The target is a transcriptional repressor from an Oscillospiraceae bacterium.

Target sequence: MIQKRAAVLQVLRDSEGHLQAEEIYRRVKEKYPGIVLATVYNNLHALCEAGLIRHIPTMEGADFYDKTVTPHEHAVCSVCGRLMDADIEDFGTVLRQYTKLPILHYDLILHTVCPECNEQ

Starting minibinder: SRYELDRAIAIIVTEIAVFILPKGAANLSRSEKETILSILAELYKDANAANKEDIQELQDVIYNN

This is the structural model for those sequences.
Amino acid sequence: MIQKRAAVLQVLRDSEGHLQAEEIYRRVKEKYPGIVLATVYNNLHALCEAGLIRHIPTMEGADFYDKTVTPHEHAVCSVCGRLMDADIEDFGTVLRQYTKLPILHYDLILHTVCPECNEQ
Amino acid sequence: SRYELDRAIAIIVTEIAVFILPKGAANLSRSEKETILSILAELYKDANAANKEDIQELQDVIYNN
Repeated sequence: MIQKRAAVLQVLRDSEGHLQAEEIYRRVKEKYPGIVLATVYNNLHALCEAGLIRHIPTMEGADFYDKTVTPHEHAVCSVCGRLMDADIEDFGTVLRQYTKLPILHYDLILHTVCPECNEQ
Repeated sequence: SRYELDRAIAIIVTEIAVFILPKGAANLSRSEKETILSILAELYKDANAANKEDIQELQDVIYNN
């Protein structure tokens, strides 16, 4: 139980930052061949509830899970669909200049073309 | 609050598991085993049922190696 949850967390921590549940499942299955996908989702849920990872819902396709729990923005490649971190410096400060509403949090996903797809 | 305590214990137990399991319990030094077992025993005192199960699993991994 805890051993599989630690394996899920370690797979994500050893990654480039964010993975979909299917990829996490594939990598964990290398260490625990009997693991089923439902167990992976249950452990991802427990890790999100504990605040050890972050769930990133997407509009289409499979959601991502991110080892970085501090708020930051993401980008999706319109060509290949992969998720990237977006380096938007201090965007929350800019947003607060344009509204009197207190901003508790915000979500931002950029649609772009990743470097590999834009290689020309 | 009780919720915050249960969550904090769950976090600590998960981090201990991440520390132990890639090394394998057989690769832990005697000092590391003693320290971890001491921490787990203290956490157990305040743990809820779910956290107690996880603590017991980690204790078993350490004792059986």

All structures and binding outcomes here are computational predictions, and none has been measured.

With the binder's Val61 swapped to Ile, predicted binding is maintained. On helix 3, Val61 only grazes the target's Gln3, while the longer Ile rests against it. The added contact brings no clear benefit, so the starting design remains the running best.

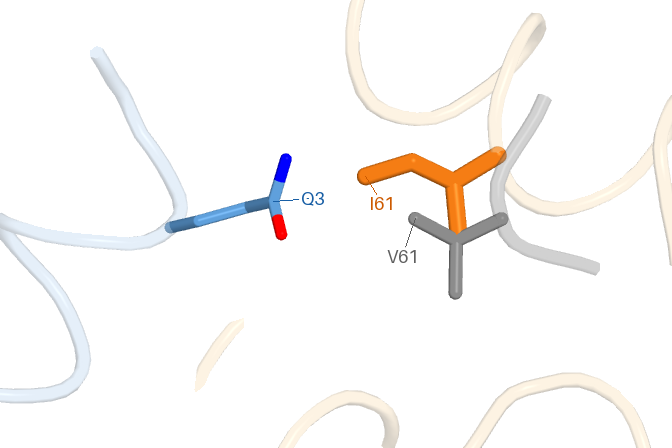
Val61 to Ile beside the target's Gln3, with the old side chain gray, the new one orange and target residues blue. Each close-up shows one of several predicted models, with close polar atoms joined by dashes; the discussion ignores those that don't recur across predictions.

The predicted effect of Leu58 to Val is detrimental. Both side chains pack against the target's Ile2 from helix 3, but the shorter, beta-branched Val may cover it less snugly and suit the helix less well. Leu58 stays.

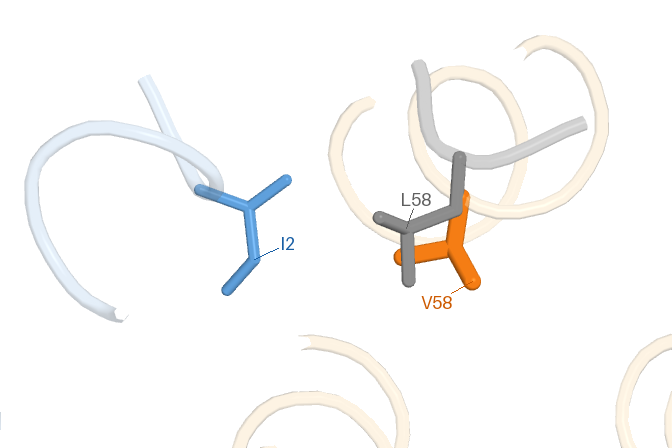
Leu58 to Val with the target's Ile2.

Note on Ala17 to Val: predicted binding drops sharply. Ala17 lies on helix 1 against the target's Ile2, and with Val the complex has no reliable pose. Two extra methyl groups may be more than this spot can hold, and the swap is dropped.

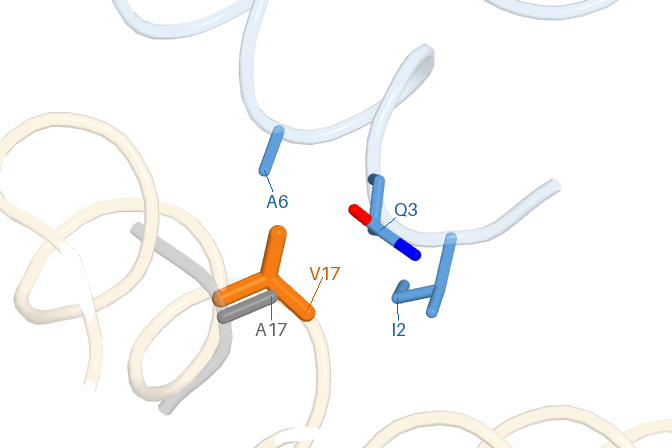
Ala17 to Val, overlaid on the earlier design's pose, with the target's Ile2, Gln3 and Ala6.

The variant combining Thr14 to Val, Val61 to Ile and Tyr63 to Leu shows better predicted binding. On helix 1, Thr14 touches the target's Leu52, whereas Val14 meets its Ile2, Arg5, Ala6 and Leu9. Ile61 again rests on the target's Gln3, position 63 has no consistent contact either way, and Ala17 eases away from the target's Ile2. Trading a hydroxyl for a methyl in a largely hydrophobic patch could explain the gain, especially as Ile61 alone is neutral, but Val14 is not tested by itself. All three swaps enter the running best.

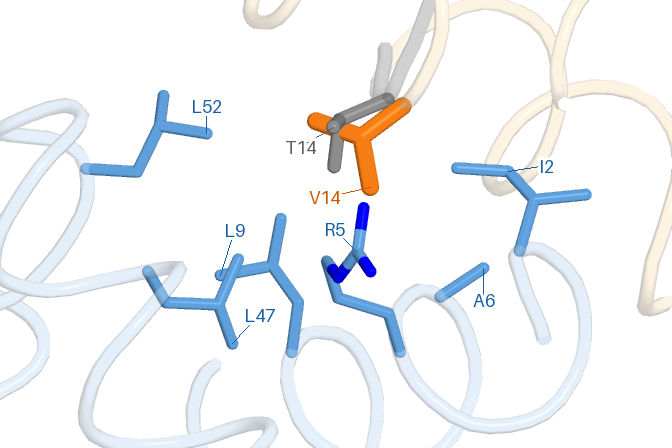
Thr14 to Val among the target's Ile2, Arg5, Ala6, Leu9, Leu47 and Leu52.

For Tyr3 to Ile, the predicted standing is about level with the running best. Tyr3, early in helix 1, brushes the target's Glu49, while Ile makes no lasting contact. The binder's Arg7 also loses its hydrogen bond to the target's Ala50 backbone, at no evident cost. Tyr3 is retained.

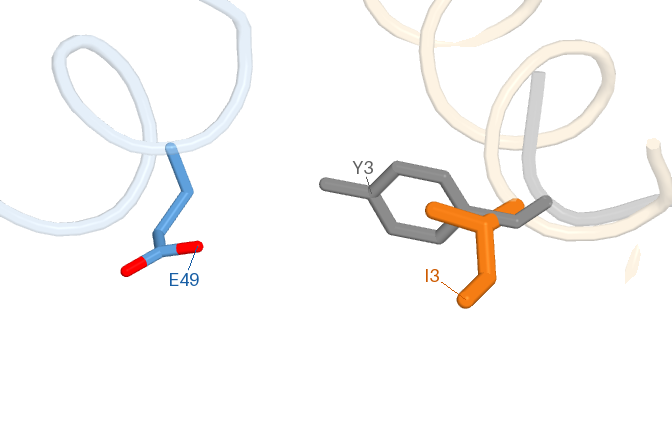
Ala's neighbor on the target, Glu49, is drawn beside Tyr3 to Ile.

With Ala17 swapped to Leu, binding is predicted to be greatly reduced. Ala17 now sits just within reach of the target's Ile2 and Ala6, and Leu leaves the binder without a convincing placement. Together with the Val result, this suggests that the helix passes too close for a larger side chain. Ala17 stays.

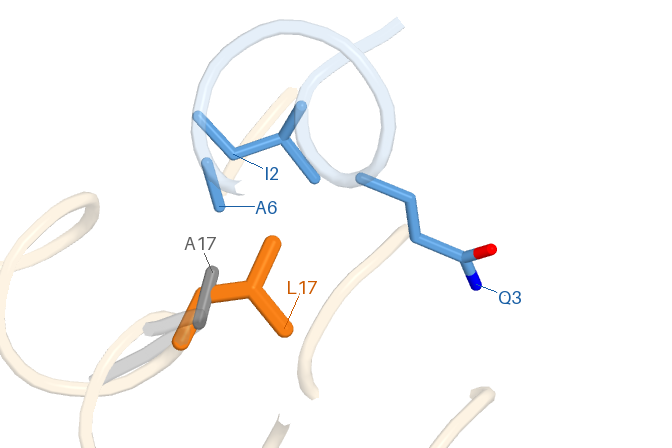
Ala17 to Leu with the target's Ile2, Gln3 and Ala6.

The modelled effect of Glu15 to Trp is strongly detrimental. Glu15 on helix 1 forms a salt bridge with the target's Arg13, and the Trp variant finds no dependable pose. The lost charge pair, the bulky ring or both could be responsible. Glu15 is kept.

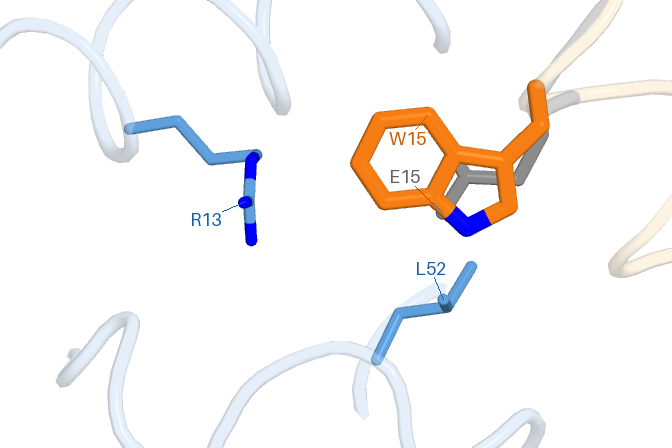
Glu15 to Trp with the target's Arg13 and Leu52.

Note on Arg7 to Asn: predicted binding stays put. Arg7 on helix 1 packs on the target's Ala50 and hydrogen-bonds to its backbone. Asn keeps the bond without the packing, so the long, charged side chain seems dispensable. The running best is unchanged.

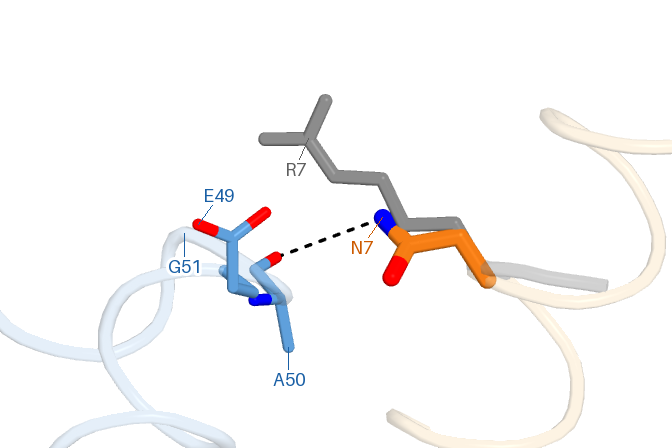
Arg7 to Asn with the target's Glu49, Ala50 and Gly51.

The Tyr3 to Leu variant shows essentially unchanged predicted binding. Like Ile, Leu gives up the faint touch on the target's Glu49, which suggests that this position contributes little. The swap is not adopted.

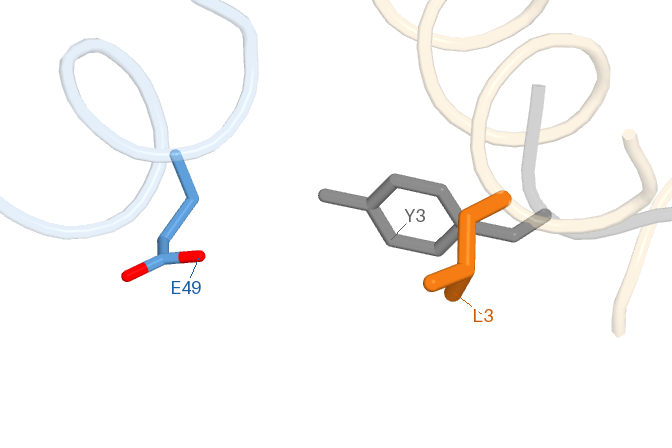
Tyr3 to Leu with the target's Glu49.

Taken together, Arg7 to Lys, Val14 to Leu and Glu15 to Met are predicted to fall far below the running best. No trustworthy pose remains. The original residues respectively engage the target's Ala50, its patch around Leu9 and its Arg13. Met cannot form the salt bridge, and Leu may crowd the patch, but their effects cannot be separated. None is carried forward.

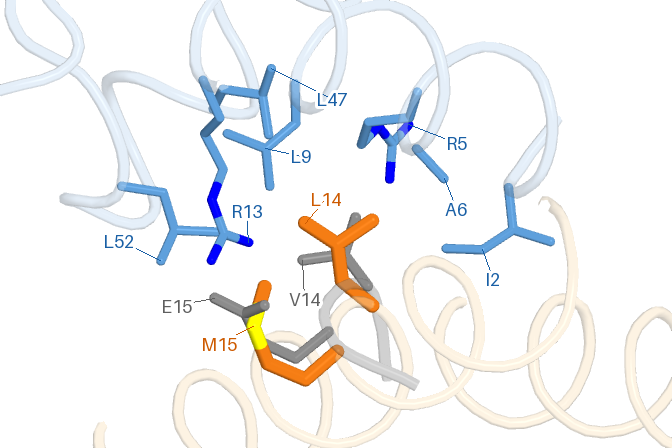
Val14 to Leu and Glu15 to Met with the target's Ile2, Arg5, Ala6, Leu9, Arg13, Leu47 and Leu52.

With Pro22 swapped to Glu, predicted binding is enhanced. Pro22 on helix 1 has no regular target contact, and Glu only skims the target's Gln10. The binder's Leu21 now packs on Gln10 too, while Val14 loses the target's Ala6. Proline lacks the backbone NH that a helix uses for hydrogen bonding, so its removal may help this stretch settle against the target. Glu22 joins the running best.

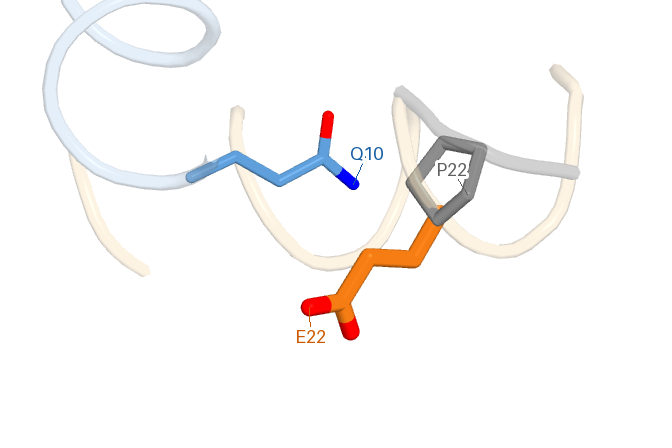
Pro22 to Glu with the target's Gln10.

The computed effect of Glu57 to Tyr is unfavorable. From helix 3, Glu57 hydrogen-bonds to the target's Met1 backbone and to Gln3, and packs on Ile2. Tyr touches Ile2 and Gln3 and keeps the Gln3 bond, but loses the one to Met1. The binder's Asp54 also loses its salt bridge to the target's Arg5, and Ile61 its packing on Gln3, so the ring may displace helix 3. Glu57 stays.

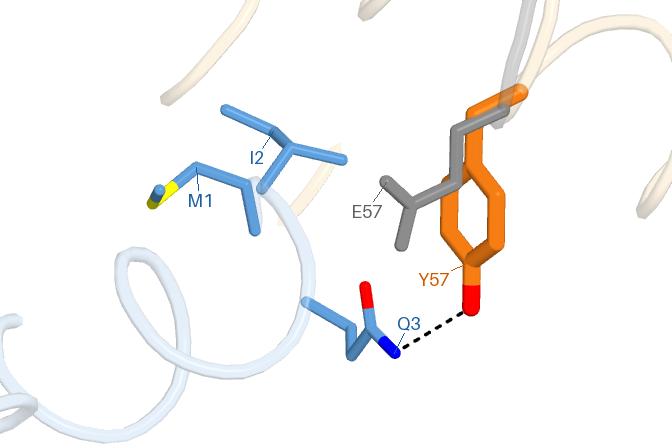
Glu57 to Tyr with the target's Met1, Ile2 and Gln3.

Note on Ala17 to Glu, Val18 to Ala and Glu57 to Tyr together: predicted binding falls steeply. The binder has no credible pose. Tyr57 is already costly alone, Glu17 adds bulk and charge at an apparently tight spot, and Ala18 shortens a helix 1 side chain that covers the target's Ala6 and Leu9. Each could contribute, and the set is discarded.

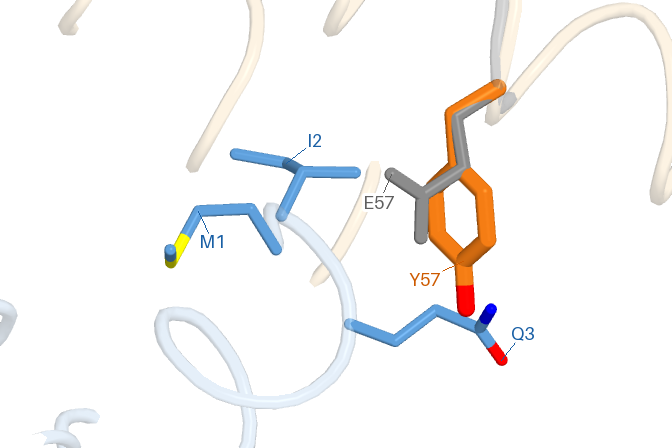
Glu57 to Tyr, overlaid on the earlier design's pose, with the target's Met1, Ile2 and Gln3.

The Leu21 to Phe variant shows poorer predicted binding. Leu21 lies against the target's Ala6, Ala7 and Gln10, whereas Phe leaves Ala6 and reaches Lys31 and Tyr32. The binder's Glu22 gains a hydrogen bond to Gln10, and Val14 trades the target's Arg5 for Leu52. These contacts do not readily explain the decline, though the ring may fit less closely. Leu21 is retained.

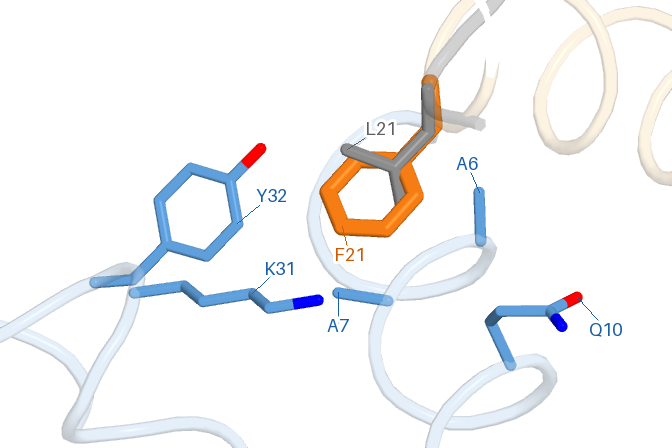
Leu21 to Phe with the target's Ala6, Ala7, Gln10, Lys31 and Tyr32.

Ile61 to Asn is predicted to roughly match the running best. The polar Asn hardly reaches the target's Gln3, on which Ile packs. As in the earlier comparison with Val, this contact seems to matter little. Ile61 stays.

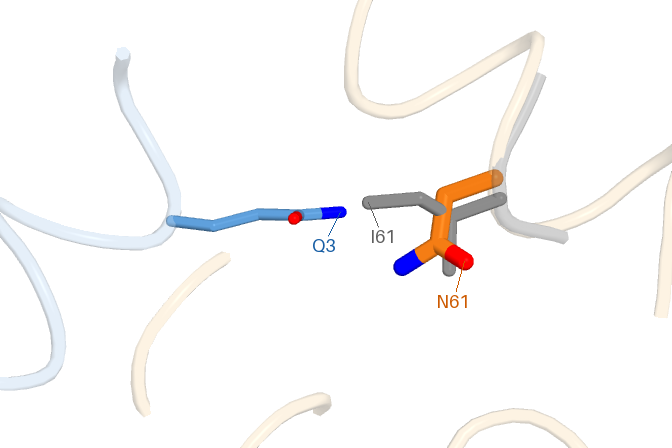
Ile61 to Asn with the target's Gln3.

With Ala10 swapped to Phe, binding is expected to be enhanced. Ala10 on helix 1 makes no stable target contact, but Phe reaches the target's Arg5, Ala46 and Ala50. The ring plausibly fills unused space, covering two small hydrophobic residues beside the arginine. The binder's Val14 gains the target's Leu52 and loses Ile2 and Arg5. Phe10 is carried into the running best.

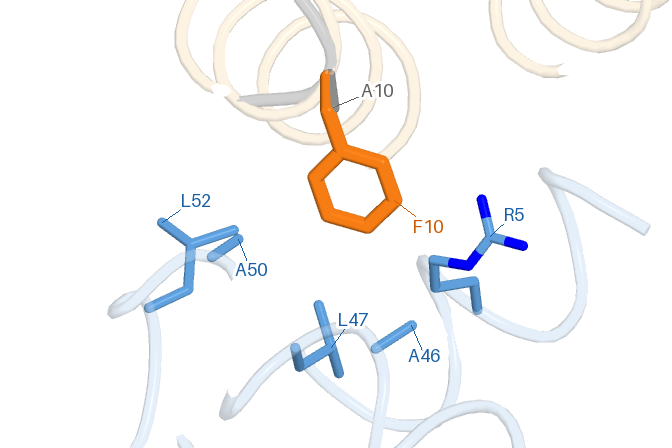
Ala10 to Phe with the target's Arg5, Ala46, Leu47, Ala50 and Leu52.

The predicted effect of Phe10 to Asp is detrimental. Asp forms a salt bridge with the target's Arg5, and the binder's Val14 regains the target's Ile2, but the ring's packing is gone. This site appears to reward nonpolar coverage more than a charge pair, so Phe10 stays.

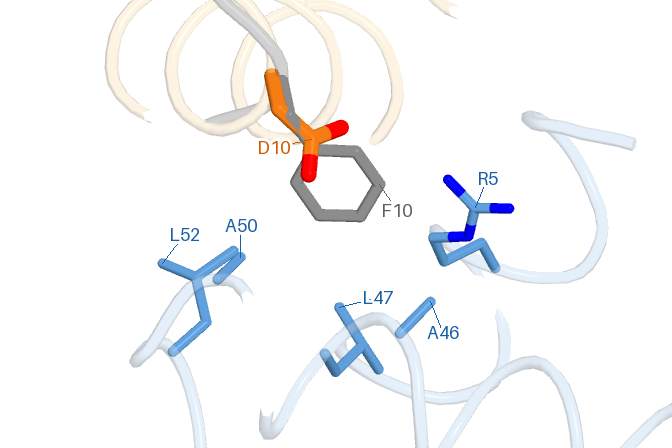
Phe10 to Asp with the target's Arg5, Ala46, Leu47, Ala50 and Leu52.

Note on Arg7 to Val, Leu21 to Ile and Leu58 to Phe together: modelled binding goes far down. No well-defined pose survives. Val has no side-chain donor for the target's Ala50 backbone, Ile changes the shape facing its Ala6, Ala7 and Gln10, and Phe adds bulk at its Ile2. No single swap can be blamed, and all are dropped.

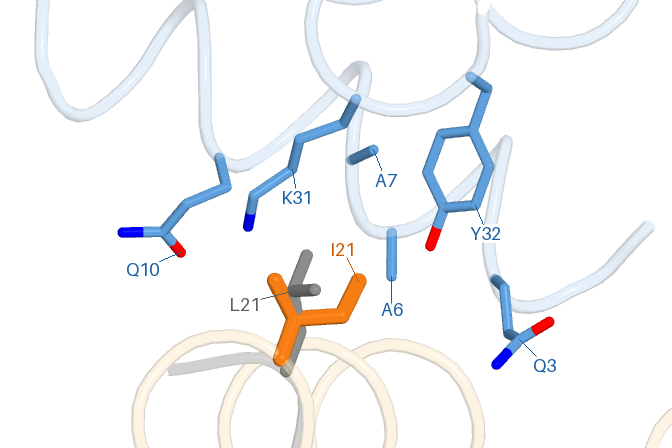
Leu21 to Ile with the target's Gln3, Ala6, Ala7, Gln10, Lys31 and Tyr32.

The variant with Ile11 to Asn, Glu22 to Tyr and Glu57 to Asp shows poorer predicted binding. On helix 1, Asn11 still touches the target's Leu52 but is more polar than Ile. Tyr22 removes a negative charge near the target's Asp14, yet largely loses the packing on Gln10. The shorter Asp57 scarcely reaches the target's Met1 and Ile2, and forfeits the hydrogen bonds to their backbones and to Gln3. That loss is a plausible cause, though not isolated here. The set is not kept.

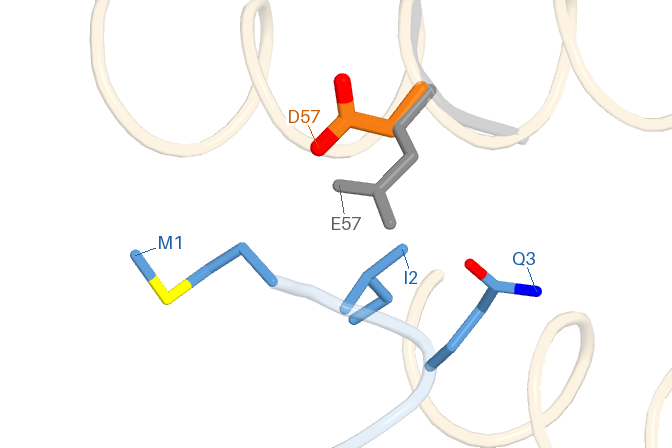
Glu57 to Asp with the target's Met1, Ile2 and Gln3.

The overall best design carries Ala10 to Phe, Thr14 to Val, Pro22 to Glu, Val61 to Ile and Tyr63 to Leu. It is predicted to bind far better than the start, with a confidently modelled interface.

Final sequence: SRYELDRAIFIIVVEIAVFILEKGAANLSRSEKETILSILAELYKDANAANKEDIQELQDIILNN

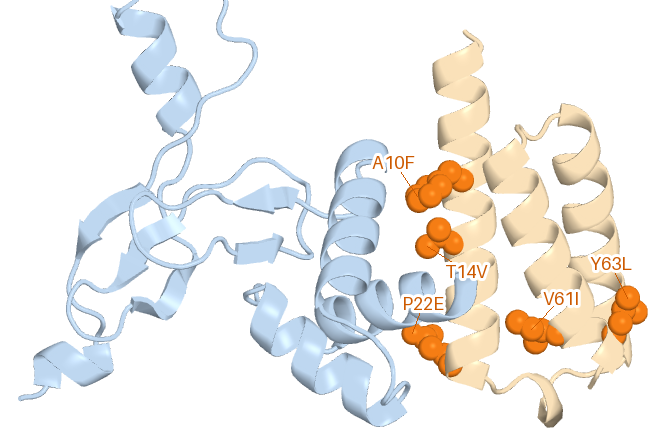
The final complex, with the target pale blue, the binder pale orange and side chains that differ from the start as orange spheres.

The predictions favor a mostly hydrophobic face on the binder's helix 1, sized to fit the target. Phe10 covers the target's Arg5, Ala46 and Ala50, Ile11 and Val14 meet its Leu52, Val18 covers its Ala6 and Leu9, and Leu21 lies along its Ala6, Ala7 and Gln10. The target's Ile2 is surrounded by the binder's Val13, Ala17, Asp54, Glu57 and Leu58. Position 17 does best kept small, 58 prefers Leu to Val, and 22 prefers Glu to Pro.

Around this packing, the favored design keeps three acidic side chains: Glu15 for the target's Arg13, Asp54 for its Arg5, and Glu57 for hydrogen bonds to its first three residues. Binder positions 3 and 61 tolerate change, and 7 accepts Asn as well as Arg. The predictions argue against enlarging Ala17, placing the tested aromatic rings at 15, 21 or 57, and trading the ring at 10 for an acid.